Designing a minibinder against an actinomycete hydrolase

The target is an alpha/beta fold hydrolase from Actinomycetes, possibly one domain of a larger protein.

Target sequence: MLERMKSRELPEPTEDQIQRSRDALAGHFAAWPDAVRGPLIEYHLTAWRTAWNEDKNLYTEVAAELRNAPAPPDVPLIVLTALGHDPTQAHLWPEDLLREINAMKRTVHAELAASVPRGEQRVLDDVGHGWIHEERPDAVLGALTGILHAAN

The site comprises a strand, target Leu77 to Ala82, with neighboring helices and loops. The binder has 70 residues and lays its second strand alongside the target's.

Starting binder sequence: GLSRTYSFLLPLKDVKSTSFNLVIDDVELKVDVDKNKKGENEIRIKRASRSKSKKAEKIVEFIKYLLKNQ

This is the structural model for those sequences.
Amino acid sequence: MLERMKSRELPEPTEDQIQRSRDALAGHFAAWPDAVRGPLIEYHLTAWRTAWNEDKNLYTEVAAELRNAPAPPDVPLIVLTALGHDPTQAHLWPEDLLREINAMKRTVHAELAASVPRGEQRVLDDVGHGWIHEERPDAVLGALTGILHAAN
Amino acid sequence: GLSRTYSFLLPLKDVKSTSFNLVIDDVELKVDVDKNKKGENEIRIKRASRSKSKKAEKIVEFIKYLLKNQ
Repeated sequence: MLERMKSRELPEPTEDQIQRSRDALAGHFAAWPDAVRGPLIEYHLTAWRTAWNEDKNLYTEVAAELRNAPAPPDVPLIVLTALGHDPTQAHLWPEDLLREINAMKRTVHAELAASVPRGEQRVLDDVGHGWIHEERPDAVLGALTGILHAAN
Repeated sequence: GLSRTYSFLLPLKDVKSTSFNLVIDDVELKVDVDKNKKGENEIRIKRASRSKSKKAEKIVEFIKYLLKNQ
């Protein structure tokens, strides 16, 4: 698993791959106002390197941080875990690599939630990493309002 | 901004003071809700130091939008 991640160089996407991703993102944002659609598409096209590096780091850095960190304070923790398809990544990388990254993310997030007494992981099978707030605002709002109402 | 702490009035009523943590897209946020001196509910969101500040800022702005449009 780590060897596959380390041995896979991230080739620069071709202009054709970038254009295919741009077209797919245009479809995803079609209902958004014109003024924000272009900037959102370009943000996701440039952010994929950061998201890729975060996913690679789940196997090494995040897992090590969880194992070595001091105990967190006892406050509620909700972890939203995206296991779905990232529209940008699907046009750039093999599907089996994306599935392996998601499997490791699920495990690392489960360990994070278990590291505190009131931790909870909520899995979202239908949204990609980096897309939760745009595609599943109901899950974000549910986490926030659920805690805020329960505190009554 | 690139501030680690974001504050705004919470437009919800009947909310007790509370603290919790939320992880979205590997951005860890520490959330505190308390009343200010005027008795208004105020939400303070602090990103964890290991989280990306631009990504956290976009998520916090989205949270603010969601809460205001309930």

Every structure and binding outcome here comes from computation, not experiment. Each candidate makes substitutions in the best binder design so far and is compared with it.

1. Problem: Would ordering Asp14→Glu with Asp25→Tyr give a better binder than the starting design? Solution: No, a worse one is predicted. Binder Asp25 touches target Gly130 and Ile132, hydrogen-bonding to the Gly130 backbone. Tyrosine trades that bond for others to target Ile132 and His133, while binder Glu14 loses the backbone bond to target Asn152. Binder Leu22 and Ile24 also lose hydrophobic contacts, suggesting that the bulky ring may unsettle the adjoining strand.

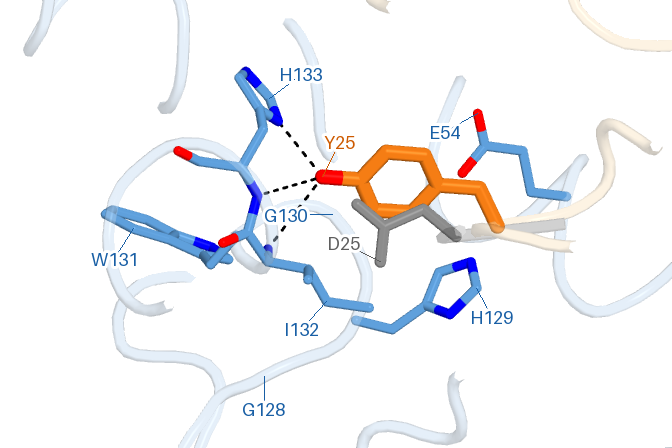
Binder Asp25→Tyr, old side chain gray and new orange, with target His129, Gly130, Ile132 and His133 in blue. Dashes in these pictures mark polar contacts in a single prediction; the description keeps to bonds found in a majority of the models.

2. Problem: Would you keep the Leu10→Phe, Ile24→Tyr candidate or drop it? Solution: Drop it; predicted binding suffers. Binder Ile24 rests against target Ile132 and Val140. Tyrosine retains these partners and adds target Leu80, but its large, polar-tipped ring may fit this hydrophobic patch poorly. Binder position 10 also loses its faint contact with target Leu148, so the cause is uncertain.

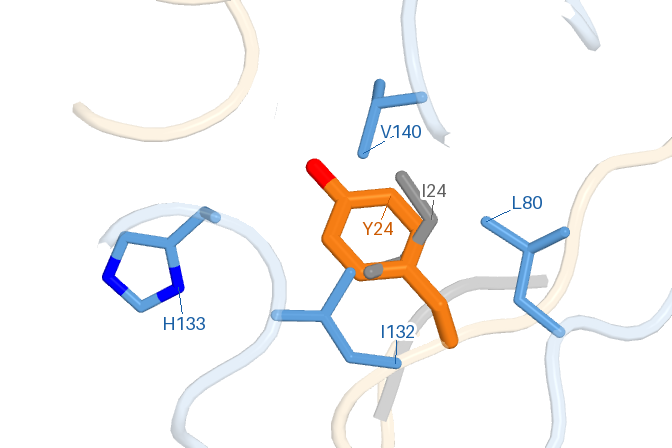
Binder Ile24→Tyr with target Leu80, Ile132 and Val140.

3. Problem: After Val15→Phe and Ile59→Asn, does binding go down? Solution: No, it is predicted to stay about level. Binder Phe15 keeps valine's contact with target Leu148 and adds Asn152. Binder Asn59 hydrogen-bonds to target His133, which isoleucine only grazes. Hydrogen bonds lost by binder Asp14 and Asp26 may offset these gains.

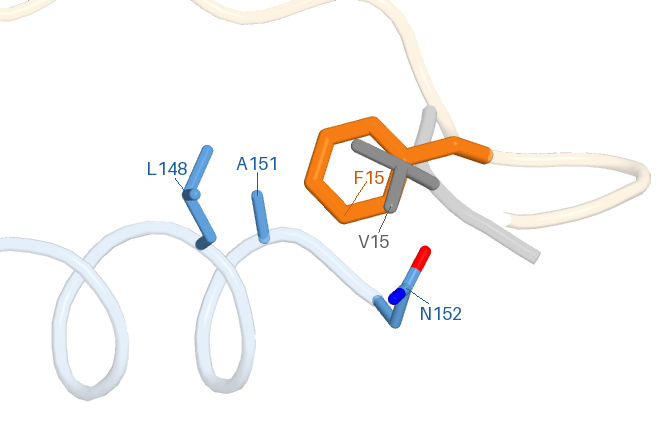
Binder Val15→Phe near target Leu148 and Asn152, with the old binder laid onto the new pose.

4. Problem: Would Arg50→Ile with Lys52→Leu hurt how the binder sticks? Solution: No, the prediction shows no real effect. Binder position 50 has no stable target contact before or after. Binder Leu52 leans on target Glu54, which lysine only brushes, but a hydrocarbon side chain probably gains little from a charged partner.

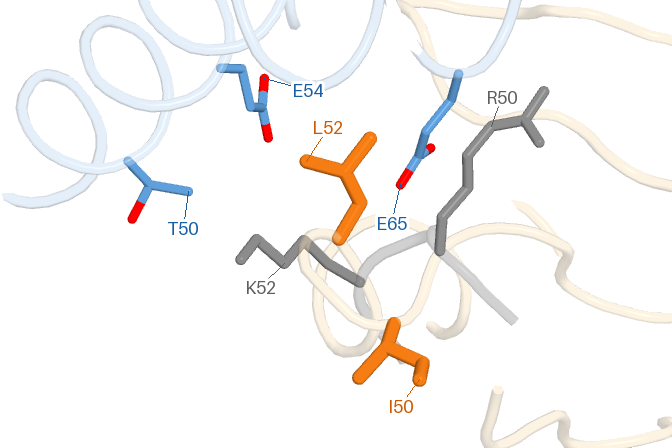
Binder Arg50→Ile and Lys52→Leu with target Thr50, Glu54 and Glu65.

5. Problem: Does the Val15→Ser, Asp25→Gly candidate outperform the best design so far? Solution: No, they are predicted to perform alike. Binder Ser15 gives up valine's contact with target Leu148. Binder Gly25 loses aspartate's contacts with target Gly130 and Ile132, but its backbone hydrogen-bonds to target Leu80 and His109. Backbone bonding may compensate for the missing side chain.

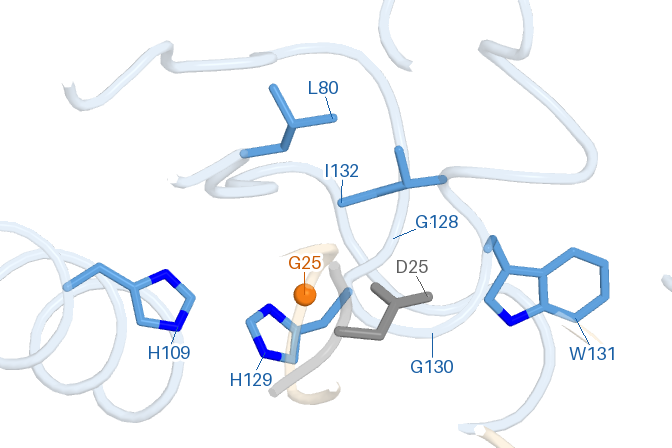
Binder Asp25→Gly with target Leu80, His109, Gly130 and Ile132.

6. Problem: Does the Lys16→Pro, Leu22→Ile candidate bind better or worse than the best design so far? Solution: Neither; predicted binding is about the same. Binder Pro16 loses lysine's backbone bond to target Asn152 but lies against both Asn152 and Ala151. Binder Ile22 keeps leucine's contact with target Ile78 while losing Leu144. The swap may be tolerated because isoleucine is also hydrophobic and suits strands.

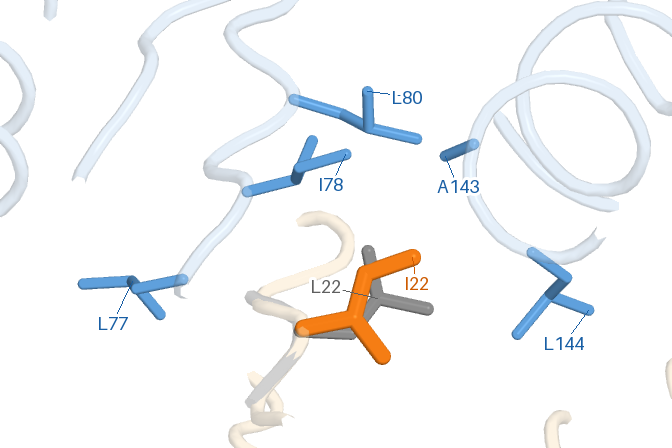
Binder Leu22→Ile with target Ile78 and Leu144.

7. Problem: Would ordering Arg50→Ala with Lys55→Arg give a better binder? Solution: No, an equivalent one is predicted. Binder position 50 again makes no lasting contact. Binder Arg55 preserves lysine's positive charge and salt bridge with target Glu54. Its added hydrogen bond to target His129 brings no evident benefit.

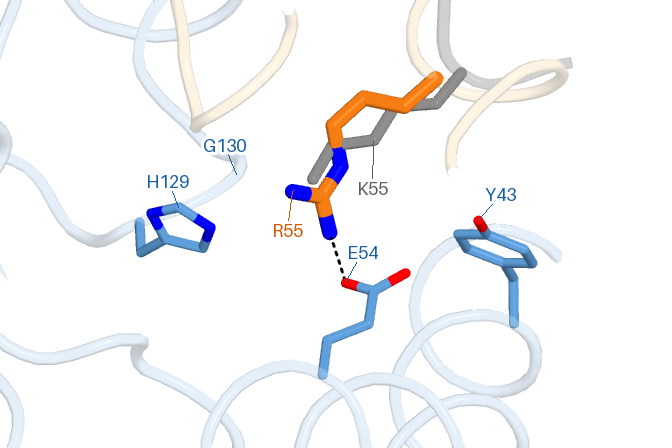
Binder Lys55→Arg with target Glu54 and His129.

8. Problem: Would you keep the Asn21→Thr, Ile59→Pro candidate or drop it? Solution: Keep it; predicted binding improves. Like asparagine, binder Thr21 pairs its backbone with target Pro76 and Ile78 and touches Leu77, but threonine generally favors strands more. Binder Pro59, in the helix, sits against target His133, which isoleucine only skims. Binder Asp26 and Arg50 gain hydrogen bonds to target Tyr59 and the Pro70 backbone, respectively. Either substitution could be responsible, and both are carried forward.

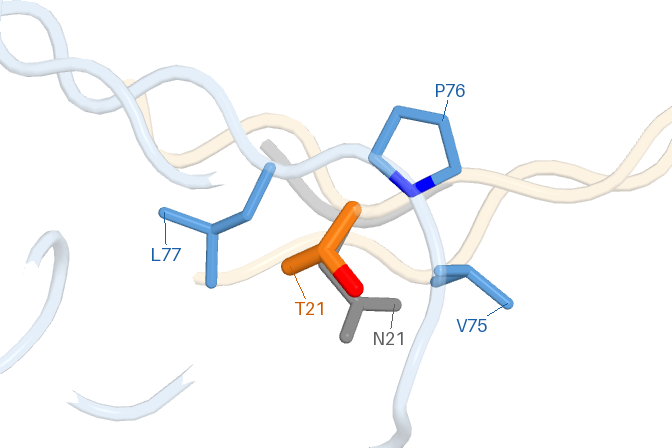
Binder Asn21→Thr with target Val75, Pro76 and Leu77.

9. Problem: After Arg50→Tyr and Lys52→Asn, does binding go down? Solution: Yes, it is predicted to fall. In the best design so far, binder Arg50 engages target Pro70 and Pro72, and binder Lys52 lies along target Leu58 and Val62. Tyrosine abandons the prolines for lysine's former partners, while the shorter asparagine hydrogen-bonds to target Glu54. This loop, tolerant earlier, may matter more now that it has contacts to lose.

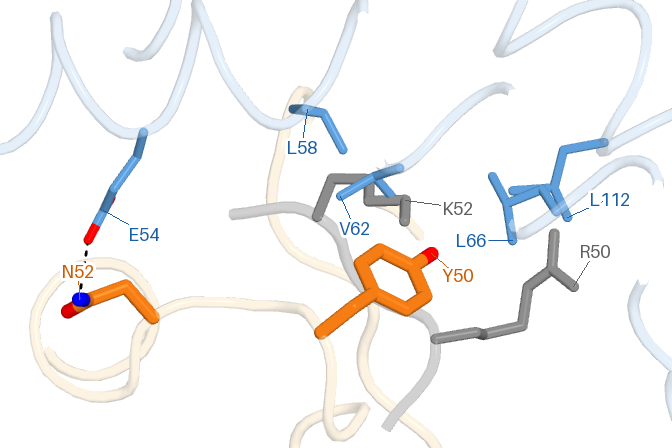
Binder Arg50→Tyr and Lys52→Asn near target Glu54, Leu58 and Val62, with the old binder laid onto the new pose.

10. Problem: Would Thr18→Ile with Lys52→Asn hurt how the binder sticks? Solution: Yes, it is predicted to hurt. Binder position 18 touches target Ala151 either way. Binder Asn52 loses lysine's contacts with target Leu58 and Val62, and the hydrogen bonds from binder Asp26 and Arg50 disappear. Shortening position 52 is the likelier cause, though it is not tested alone.

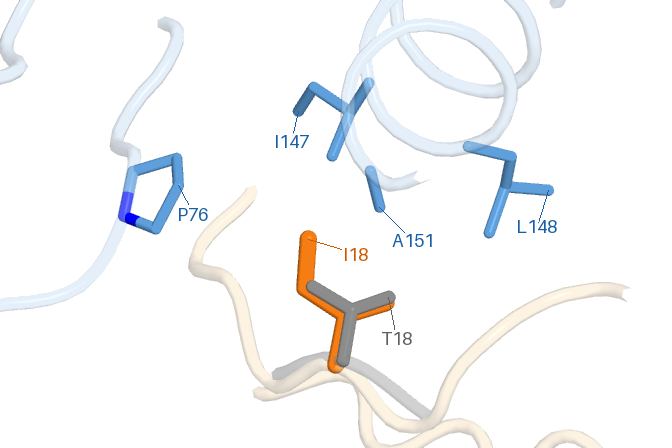
Binder Thr18→Ile with target Ile147, Leu148 and Ala151.

11. Problem: Does the Leu10→Lys, Val33→Met candidate outperform the best design so far? Solution: No, it is predicted to underperform badly. Binder Leu10 and Val33 both meet target Leu148. Lysine loses that contact, while methionine keeps it and reaches target Leu144. The binder shifts, and its Phe20 and Leu22 lose contacts with these leucines. The longer methionine may crowd an already filled surface.

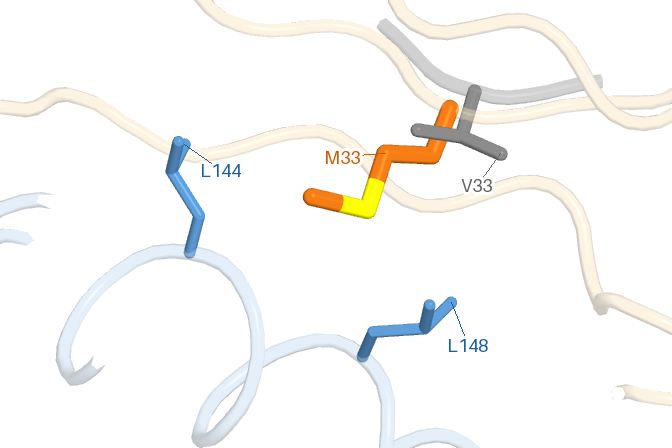
Binder Val33→Met with target Leu144 and Leu148.

12. Problem: Does the Leu2→Glu, Arg50→Tyr candidate bind better or worse than the best design so far? Solution: Worse; predicted binding drops. Binder position 2 makes no stable target contact in either form. Binder Tyr50 again leaves arginine's partners, target Pro70 and Pro72, for target Val62, and binder Lys52 loses target Leu58. The repeat casts suspicion on tyrosine, although an indirect effect of Glu2 remains possible.

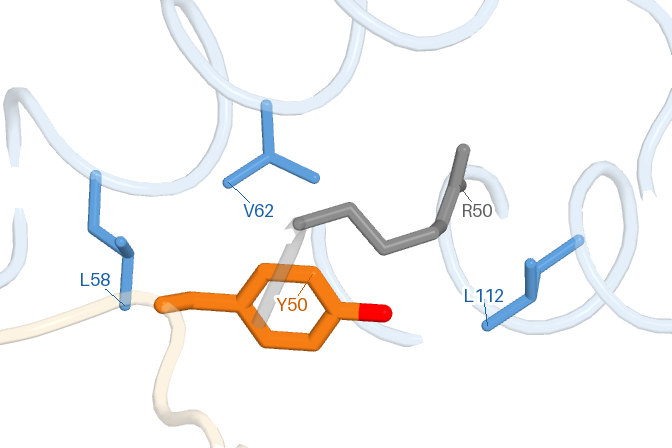
Binder Arg50→Tyr near target Leu58 and Val62, with the old binder laid onto the new pose.

13. Problem: Would ordering Val15→Gln with Ile24→Trp give a better binder? Solution: No, a worse one is predicted. Binder Gln15 hydrogen-bonds to target Leu148 and Asn152, which valine only grazes. Binder Trp24, like tyrosine earlier, adds target Leu80 to isoleucine's partners, Ile132 and Val140. Since position 15 has tolerated other changes, the large ring is the more plausible problem.

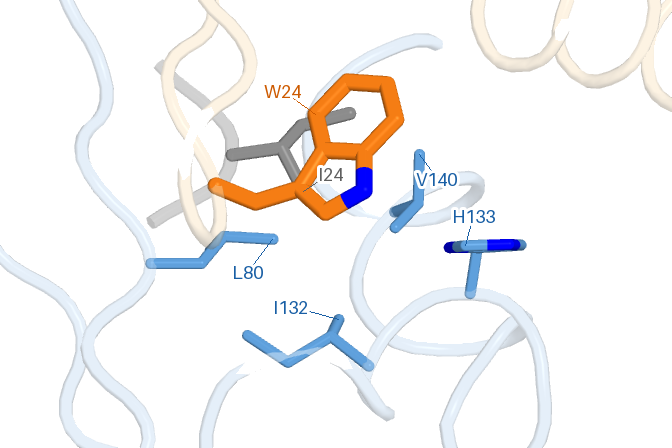
Binder Ile24→Trp with target Leu80, Ile132 and Val140.

14. Problem: Would you keep the Ile24→Gln, Leu67→Glu candidate or drop it? Solution: Drop it; predicted binding suffers severely. The model cannot place this binder reliably, so its new contacts are unknown. Binder Ile24 normally covers target Ile132 and Val140, and binder Leu67 lies near target Leu141. Polar or charged groups would probably shed water here without finding compensating partners.

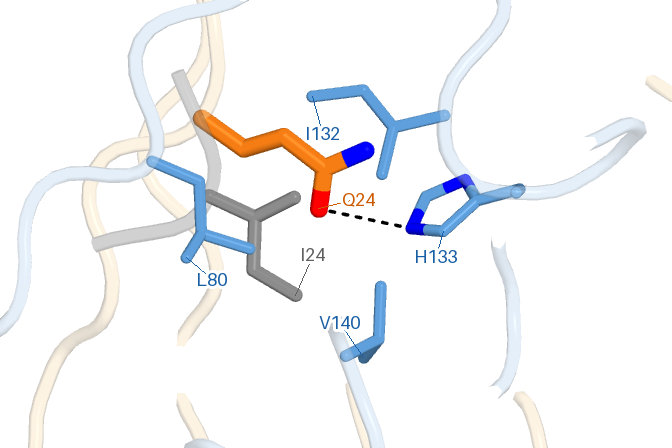
Binder Ile24→Gln with target Leu80, Ile132 and Val140.

15. Problem: After Thr21→Trp and Val33→Met, does binding go down? Solution: Yes, it is predicted to fall sharply. Binder Trp21 retains threonine's strand pairing and reaches target Leu66, while binder Met33 still touches target Leu148. Yet the binder shifts, and its Leu10, Asp14 and Lys16 lose contacts with target Leu148 or Asn152. Both candidates with methionine move the binder, which implicates it without clearing tryptophan.

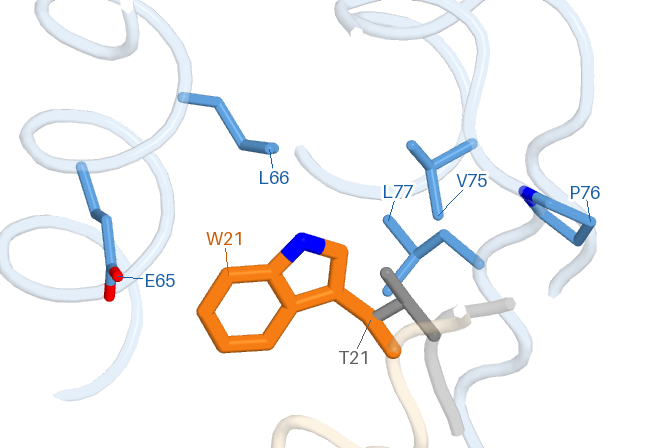
Binder Thr21→Trp with target Leu66, Pro76 and Leu77.

16. Problem: Would Asp26→Glu with Glu28→Lys hurt how the binder sticks? Solution: Yes, a loss is predicted. Binder Asp26 hydrogen-bonds to target Tyr59 despite lying near the like-charged target Asp55. Glutamate bonds to target His129 instead and lies close to target Glu54 as well as Asp55, possibly adding repulsion. Binder Lys28 loses glutamate's faint contacts with target Pro72 and Leu112.

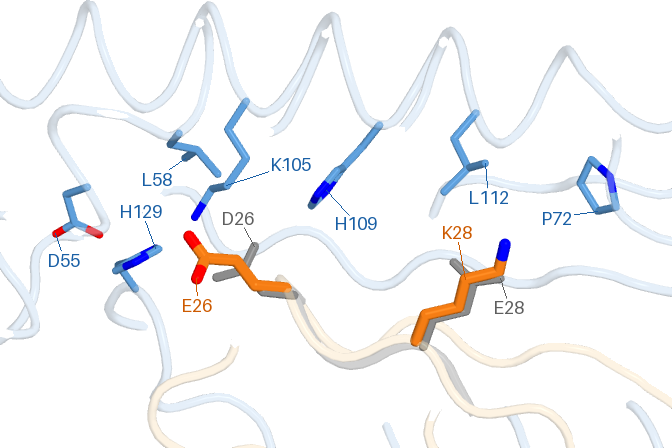
Binder Asp26→Glu and Glu28→Lys with target Asp55, Pro72, Leu112 and His129.

17. Problem: Does the Ile24→Asn, Leu66→Thr candidate outperform the best design so far? Solution: No, it is predicted to do far worse, and no trustworthy binding arrangement emerges. Binder Ile24 and Leu66 together cover target Ile132, Pro137, Val140 and Leu141. Making both more polar probably leaves this hydrophobic patch without a matching surface, though their separate effects are unknown.

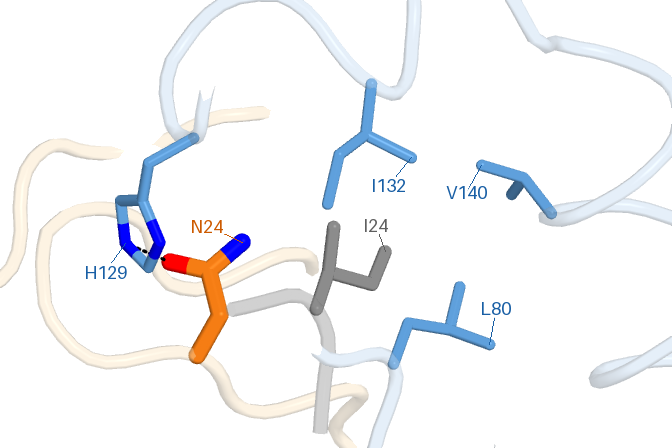
Binder Ile24→Asn with target Leu80, Ile132 and Val140.

18. Problem: Does the Thr18→Ile, Phe62→Val candidate bind better or worse than the best design so far? Solution: Better; predicted binding improves, and both substitutions are kept. Binder Ile18 still touches target Ala151. Binder Val62 keeps phenylalanine's contact with target His133 but loses Glu134, while binder Leu67 gains target Leu144. A smaller side chain may let the helix settle differently, but other contacts are lost and the gain is not clearly explained. Ile18 also appears in a weaker candidate, so neither substitution earns sole credit.

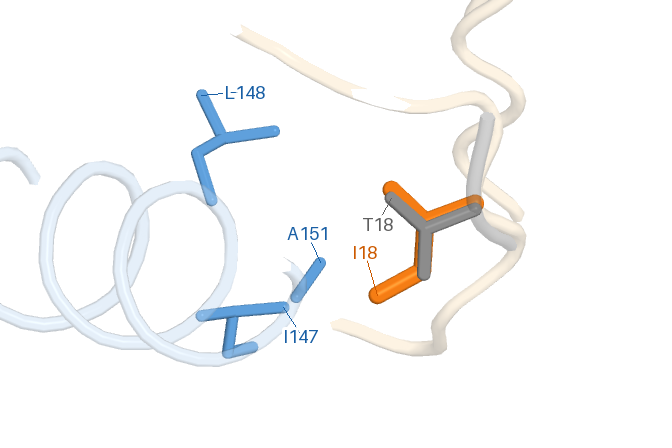
Binder Thr18→Ile with target Ile147, Leu148 and Ala151.

The best design overall carries Thr18→Ile, Asn21→Thr, Ile59→Pro and Phe62→Val. It is predicted to bind far better than the starting design, with a confidently modelled interface.

Final binder sequence: GLSRTYSFLLPLKDVKSISFTLVIDDVELKVDVDKNKKGENEIRIKRASRSKSKKAEKPVEVIKYLLKNQ

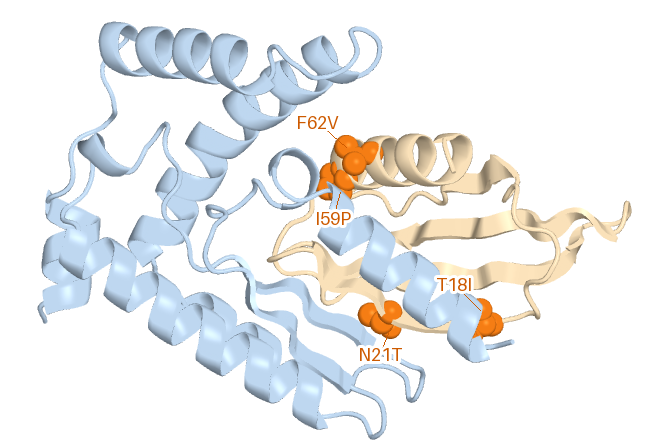
The final complex, target pale blue and binder pale orange, with side chains that differ from the start as orange spheres.

What does this target want from a binder? The predictions favor a strand whose backbone, at binder Thr21 and Val23, pairs with target Pro76, Ile78 and Leu80. Hydrophobic side chains surround this pairing: binder Phe20 and Leu22 meet target Leu144 and its neighbors, and binder Ile24 covers target Ile132 and Val140. From the helix, binder Ile63, Leu66 and Leu67 cover target Pro137, Val140, Leu141 and Leu144, while compact Pro59 and Val62 face target His133.

At the polar edge, the predictions favor short side chains. Binder Asp25 forms a salt bridge with target Lys105 in the final model, although glycine is tolerated earlier, and binder Asp26 hydrogen-bonds to target Tyr59 and His109. Long side chains at binder Arg50 and Lys52 reach target Pro72 and Val62, respectively.

Because substitutions come in pairs, the warnings are inferences. The predictions argue against aromatic or polar residues at binder position 24, added polarity at 66 or 67, methionine at 33, tyrosine at 25 or 50, glutamate at 26 and asparagine at 52. They favor a well-fitting, moderately sized hydrophobic surface over side chains that simply reach more of the target.